# Side-chain changes in a minibinder against the lactose operon repressor

The target is the lactose operon repressor from Actinomycetes, possibly a single domain of it.

Target sequence: MVDTDQVGGAAAAVRHLLGLGHRTVWHLAGPEQSFAAQRRADTWREVLGEAGCPIPPMLRGDWSADSGYRAGLRLAEEPECSAVFAANDQMALGLLRALHEKGRAVPEDVSVVGFDDISESGSFLPPLTTVHQDFAEVGRLLVEGVLRQLRTRSAERGTTLVPARLVERSSTGPPPDSPGTR

Starting binder sequence: SNEELKEIVTEIGERAIERMADYKAKPYNFSDSAKEYFKSTQQKRLDAFVDGLEEVLEEEDKDKDKDKN

Backbone model:
């Protein structure tokens, strides 16, 4: 089986925000019933714990931009929130709208990282920093795996993980009032 | 033949992608938005698999056409 490295991708998103100097990272998770949402949320919590950061209460959406908007209205009321990892780009889109309507500038007041790198993400306002899933490489490795299985008549072992890559655009920056971070 | 290989590989690939389903034992309980996002992810996997398979088969067809000409 071949899949995107969900853990590596989520870790890259959270570490990017911590590396910019944010005290912690809020998470807008996908729905509880989703395994990908669970992996991304578990990784967010683990990276914060390893860094010694406080772990904020988690919010959930249902992958939709509307749910991201509703969660974003809640996050805009949190004065300590300077960075958000949204579990997919669609929820990040709704989040960006909510922050804009509430006067929280992105990235100046709140940094936002998404996940997926959908074709529209470079056209968000601001253009979205997000995690790219390399579906072309997933597809290539799946084809190679099937052909190898047919040639050898043996089951494939385990899962091959395709690295996810952070695509930096314009939605992240240093925290407000956080001088001298590395 | 390439046509027979394509059918077999496509069927195996489609089943492998179905096994990558990103939902719990009761996917019926997912909201319409969650199902749509999941369906979109599965479609991207399938499209990428089909594209990769077409590339392999086109390379073989080019080699076969060269050998016959």

Every complex described here is a computed model, and every binding outcome is predicted rather than measured.

1. For the p.Ile12Tyr/p.Asp22Tyr variant, binding probably deteriorates sharply from that of the template, meaning the best design so far, here the starting binder. In the template's first helix, Ile12 rests against target Val146 and Leu150, while Asp22 hydrogen-bonds to target Ser34 and the backbone of Phe35 and Ala36. The variant cannot be placed reliably on the target, so its contacts are unknown. A bulky tyrosine could crowd the aliphatic patch or disrupt the hydrogen bonds, and either change could be responsible. Neither is kept.

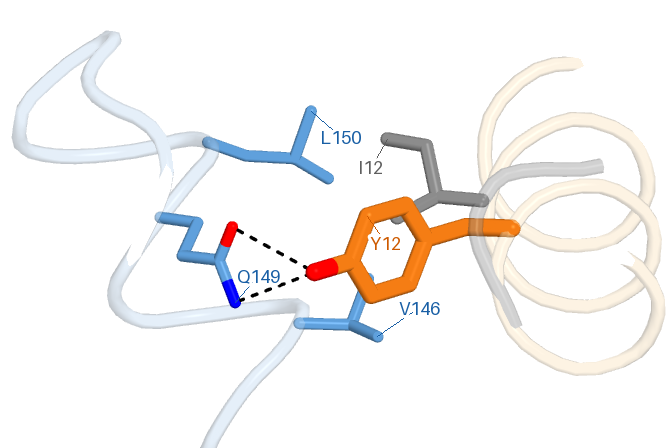
The p.Ile12Tyr change beside target Val146, Gln149 and Leu150, with the old side chain gray, the new one orange and target residues blue. Dashes in these pictures mark polar contacts in a single prediction; only those that persist from model to model count as bonds in the text.

2. According to the prediction, the p.Arg45Leu/p.Phe49Trp variant binds far worse than the template. On the binder's second helix, Arg45 forms a salt bridge with target Asp3 and leans on Phe135, while binder Phe49 covers target Leu142, Val143 and Val146. Leucine gives up the charge, and tryptophan may be too large for that hydrophobic helical surface. With no dependable model of the new complex, both explanations remain inferences, and the template stands.

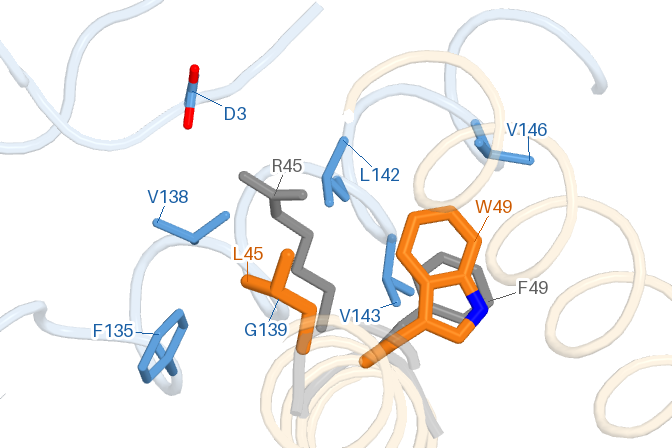
The p.Arg45Leu/p.Phe49Trp changes with target Asp3, Phe135, Leu142, Val143 and Val146.

3. Relative to the template, p.Met20Val/p.Leu53Tyr probably binds much worse. Binder Met20 originally lies against target Met1 and Asp3, and binder Leu53 against target Val143, but the variant finds no convincing orientation. Valine has less reach than methionine, while tyrosine brings a large ring and a hydroxyl to a nonpolar contact. Either could spoil the fit, and both are dropped.

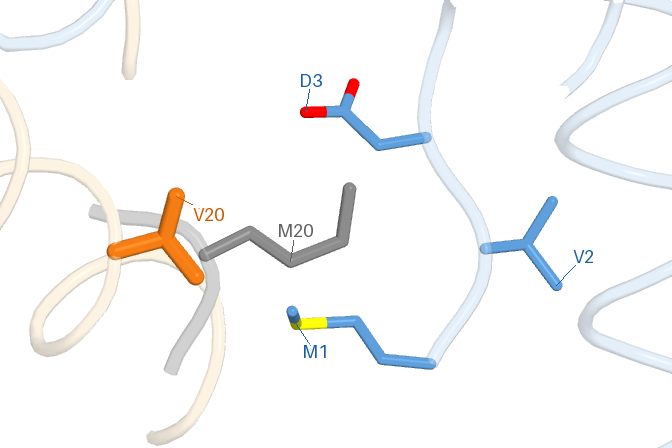
The p.Met20Val change, superimposed on the template's pose, near target Met1, Val2 and Asp3.

4. The binder with p.Leu5Glu/p.Val9Ile is predicted to be a hit comparable to the template. Binder Leu5 only grazes target Leu150, and glutamate there makes no lasting contact. Position 9 trades target Val146 for Leu147 on becoming isoleucine. Elsewhere, binder Ile8 loses target Leu150, and binder Asp22 adds packing against target Ser34. This end of the first helix seems able to rearrange at little cost or benefit, and the template is retained.

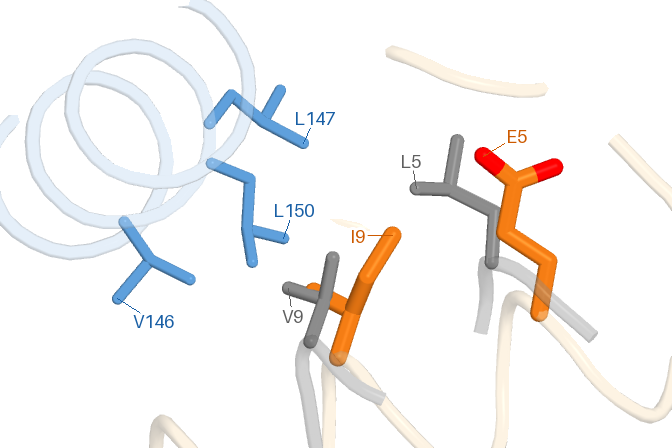
The p.Leu5Glu/p.Val9Ile changes alongside target Val146, Leu147 and Leu150.

5. Under the p.Tyr23Ile/p.Leu53Phe variant, interaction with the target is expected to be strongly disfavoured. In the template, binder Tyr23 brushes target Gln33 and Phe35, and binder Leu53 meets target Val143; the variant's contacts cannot be assigned. Both aromatic replacements of Leu53 accompany large losses, which suggests that ring bulk is unwelcome even without a hydroxyl. Each comes with another change, however, so the case is unproven. The pair is discarded.

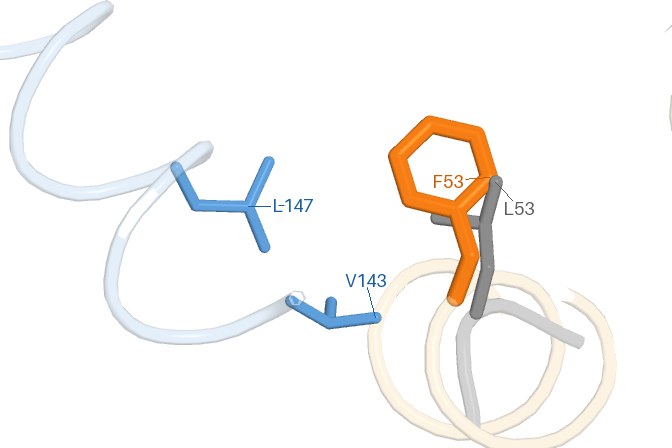
The p.Leu53Phe change next to target Val143 and Leu147.

6. The predicted outcome of p.Tyr37Phe/p.Arg45Val is a large loss of binding. Binder Tyr37 sits among the target loop residues Trp63, Asn88 and Asp116 and hydrogen-bonds to Asp116. Phenylalanine preserves the ring but lacks the hydroxyl, while valine at binder position 45 cannot form the salt bridge to target Asp3. No trustworthy arrangement emerges, and the two effects cannot be separated here. The template stays.

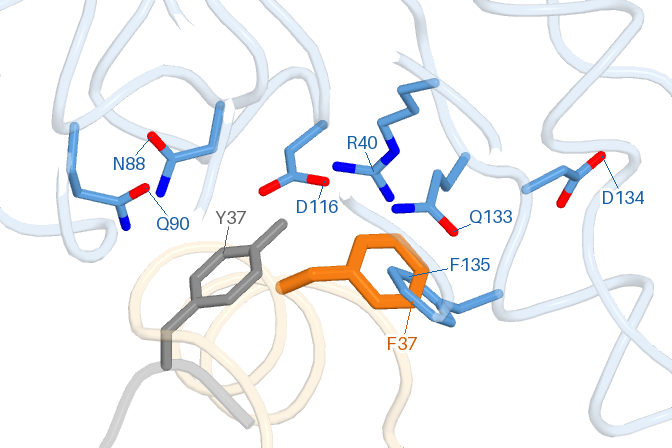
The p.Tyr37Phe change, overlaid on the template's pose, with target Arg40, Asn88, Asp116, Gln133 and Phe135.

7. For the p.Ile12Leu/p.Arg45Met variant, binding probably persists about unchanged. Binder Leu12 meets target Val146 and Leu150 as isoleucine does. Binder Met45 loses the salt bridge but still lies on target Phe135. Meanwhile, binder Val9 moves from target Val146 to Leu147, binder Met20 gains target Val2, and binder Ile8 loses target Leu150. The charge at position 45 thus looks dispensable in this setting, and a long, unbranched chain against the aromatic ring may matter more. Neither change is adopted.

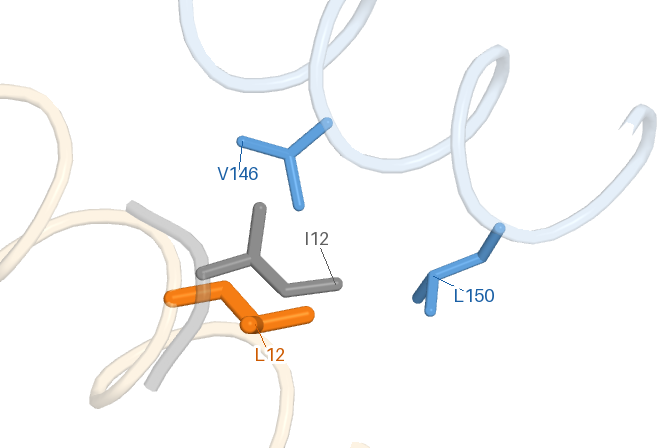
The p.Ile12Leu change beside target Val146 and Leu150.

8. According to the prediction, the p.Tyr23Phe/p.Ala48Gly variant binds worse than the template. Binder position 23 loses its faint contacts with target Gln33 and Phe35. Binder Ala48 presses on target Phe135, whereas glycine only skims Phe135, Ala136, Gly139 and Arg140. The binder shifts: its Tyr37 and Arg45 gain hydrogen bonds to target Arg40 and the Val2 backbone, respectively, but its Ile8, Val9 and Ile12 each lose a hydrophobic contact. Glycine may both leave a gap and loosen the helix, although its effect is not isolated. The variant is set aside.

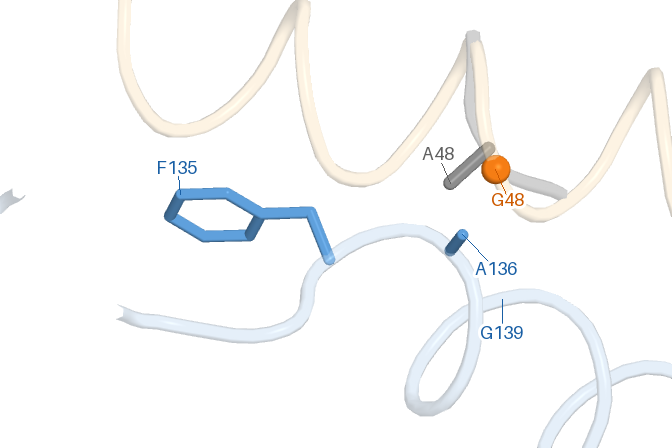
The p.Ala48Gly change with target Phe135, Ala136 and Gly139.

9. Relative to the template, p.Asp22Glu/p.Ala48Glu probably binds far worse. At binder position 22, glutamate keeps the charge, but its extra methylene could misalign the hydrogen bonds to target Ser34, Phe35 and Ala36. At position 48, it puts a long, charged side chain where a methyl group meets target Phe135. The modelled complex is too uncertain to show which matters more, and neither change goes forward.

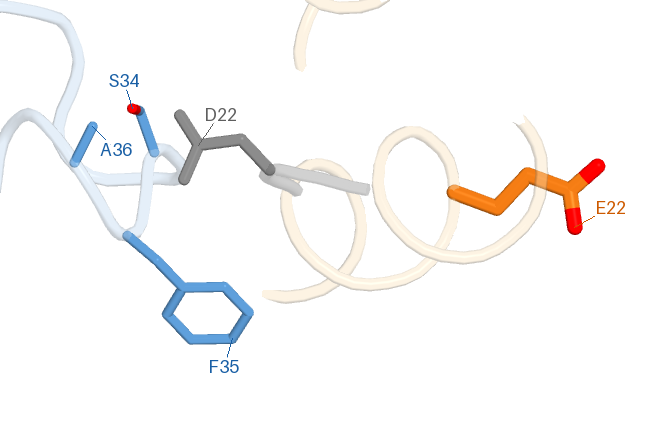
The p.Asp22Glu change, placed on the template's pose, near target Ser34, Phe35 and Ala36.

10. The binder with p.Tyr37Phe/p.Val56Ala is computed to be a much weaker hit than the template. Binder Val56 only just reaches target Val143 and Leu147, whereas binder Tyr37 makes the hydrogen bond to target Asp116. The variant has no well-defined placement. Removing the tyrosine hydroxyl now coincides with a large loss alongside two different partner changes, making that bond a likely anchor. The starting binder remains the template.

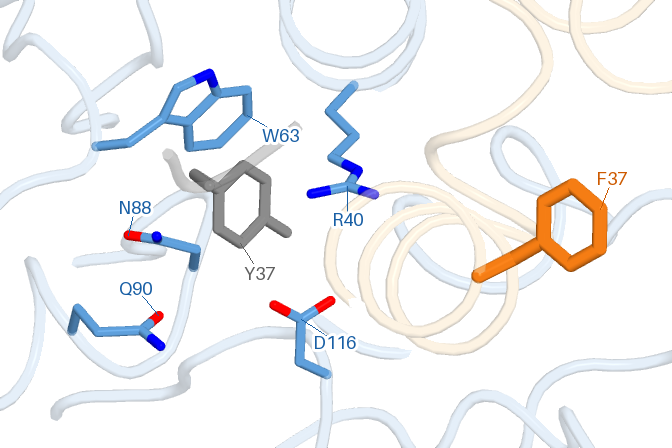
The p.Tyr37Phe change, mapped onto the template's pose, among target Arg40, Trp63, Asn88, Gln90 and Asp116.

11. Under the p.Gly52Ala/p.Lys68Gly variant, interaction with the target is expected to be favoured. Binder Gly52 scarcely reaches target Val143, but alanine settles against both Val143 and Arg140. Position 68 has no persistent contact before or after, and binder Asp22 exchanges packing on target Phe35 for a hydrogen bond between their backbones. The added methyl plausibly fills a small gap and steadies the helix, though a contribution from position 68 cannot be excluded. Both changes enter the template.

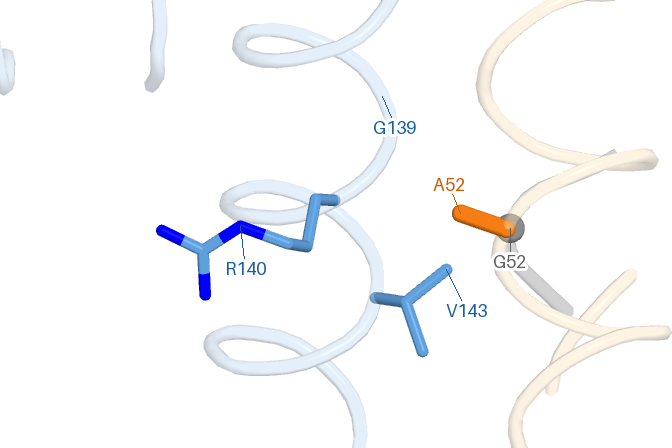
The p.Gly52Ala change beside target Gly139, Arg140 and Val143.

12. The predicted outcome of p.Ala34Ile/p.Thr41Gln is a large loss of binding relative to the new template. The backbone of binder Ala34 hydrogen-bonds to that of target Asp62, and binder Thr41 touches target Phe135. A bond between backbones requires a close approach, which a branched isoleucine could obstruct. The variant gives no reliable structure, so this comparison alone cannot distinguish that effect from the glutamine's. The template is unchanged.

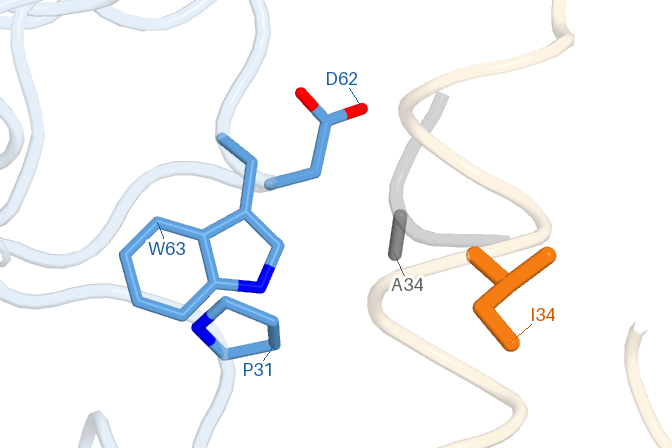
The p.Ala34Ile change, superimposed on the template's pose, with target Pro31, Asp62 and Trp63.

13. For the p.Ser33Pro/p.Ala34Ile variant, binding probably deteriorates severely. In the template, binder Ser33 lies against target Ser64, beside the backbone bond from binder Ala34 to target Asp62. The new contacts are again unresolved. Proline restricts the backbone and may contribute, but isoleucine is shared with the preceding variant, strengthening the suspicion that position 34 has little room. Both changes are rejected.

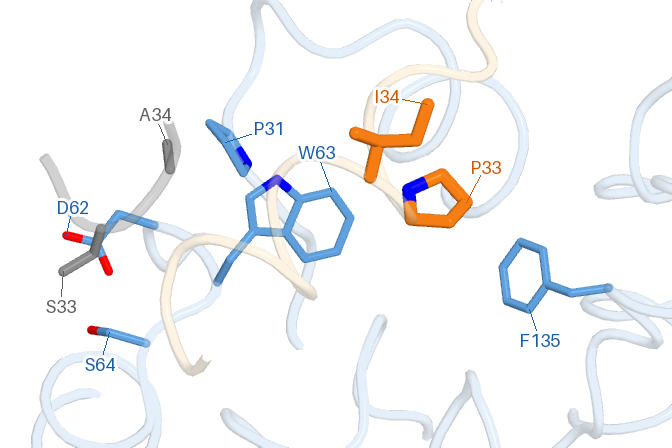
The p.Ser33Pro/p.Ala34Ile changes, overlaid on the template's pose, near target Pro31, Asp62, Trp63 and Ser64.

14. According to the prediction, the p.Pro27Lys/p.Thr41Gln variant binds better than the template. Binder Thr41 packs against target Phe135, whereas the longer glutamine hydrogen-bonds to target Gln133. Binder Tyr37 gains a hydrogen bond to target Arg40, binder Arg45 gains one to the target's Val2 backbone, and binder Val56 closes onto target Leu147. In exchange, binder Val9 and Ile12 leave target Val146, and Ile12 also leaves Leu150. Position 27 makes no stable contact in either form, but replacing a helical proline could alter the binder's shape, so the credit cannot be assigned to one change. Glutamine is evidently acceptable here, which further implicates isoleucine in variant 12. Both changes join the template.

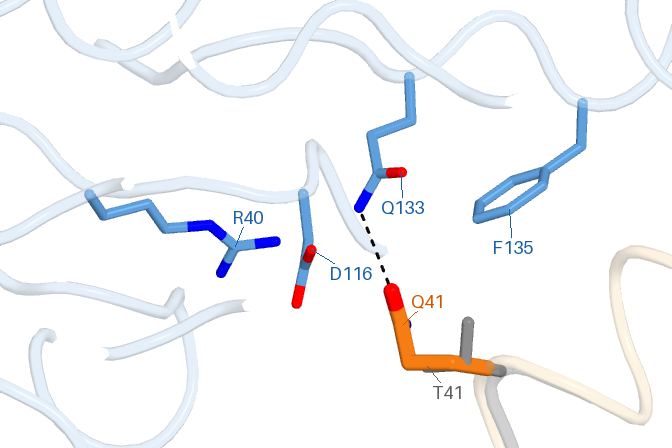
The p.Thr41Gln change among target Arg40, Asp116, Gln133 and Phe135.

15. Relative to the template, p.Glu11Lys/p.Asn29Gly probably binds about the same. Binder position 11, in the first helix, and position 29, in a loop, have no sustained contact with the target before or after. That may be why even a charge reversal and added flexibility make little difference together. Neither is carried forward.

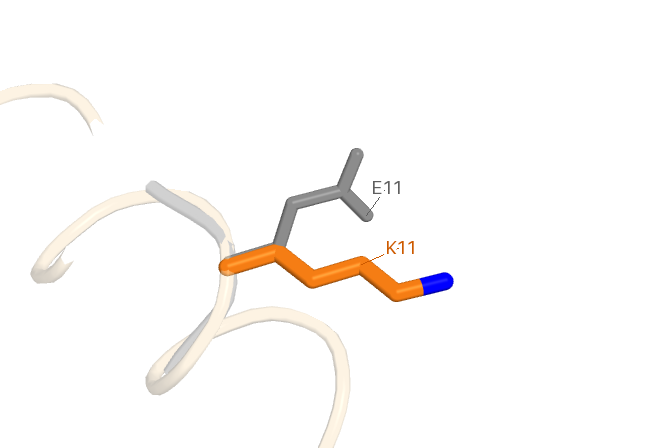
The p.Glu11Lys change, with no target residue near enough to be drawn.

The best design overall is variant 14, which carries p.Pro27Lys/p.Thr41Gln/p.Gly52Ala/p.Lys68Gly. It is predicted to bind better than the starting binder, and its interface is modelled with confidence.

Final binder sequence: SNEELKEIVTEIGERAIERMADYKAKKYNFSDSAKEYFKSQQQKRLDAFVDALEEVLEEEDKDKDKDGN

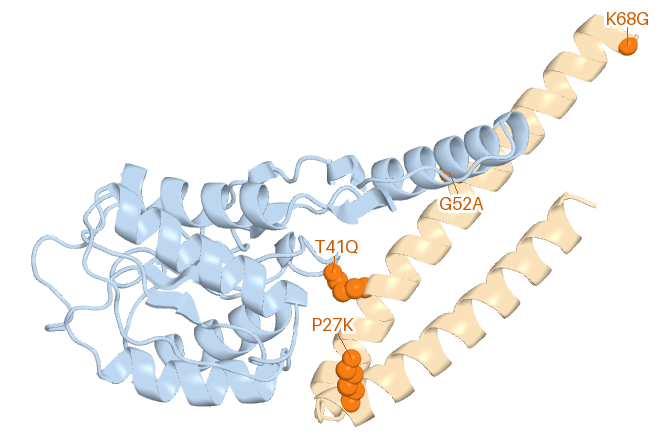
The whole final complex, with the target pale blue, the binder pale orange and side chains that differ from the start as orange spheres.

The predictions favour an interface carried mainly by the binder's second helix, supported by binder Tyr28 and Phe30 against target Gln33. The polar part of that helix suits side chains that can reach hydrogen-bond partners: tyrosine at 37 for target Arg40 and Asp116, and glutamine at 41 for target Gln133. Around target Phe135, the models favour long chains at binder positions 44 and 45 and a compact alanine at 48. Farther along, binder Phe49, Ala52, Leu53 and Val56 supply a closely sized hydrophobic face for target Leu142, Val143 and Leu147.

Since the changes come in pairs, what to avoid is inferred. The predictions argue against removing the hydroxyl at binder position 37, adding bulk at 34 or 49, placing glycine or glutamate at 48, and putting aromatic rings at 53. They also favour leaving binder Asp22 alone, although it is not among the final design's main contacts.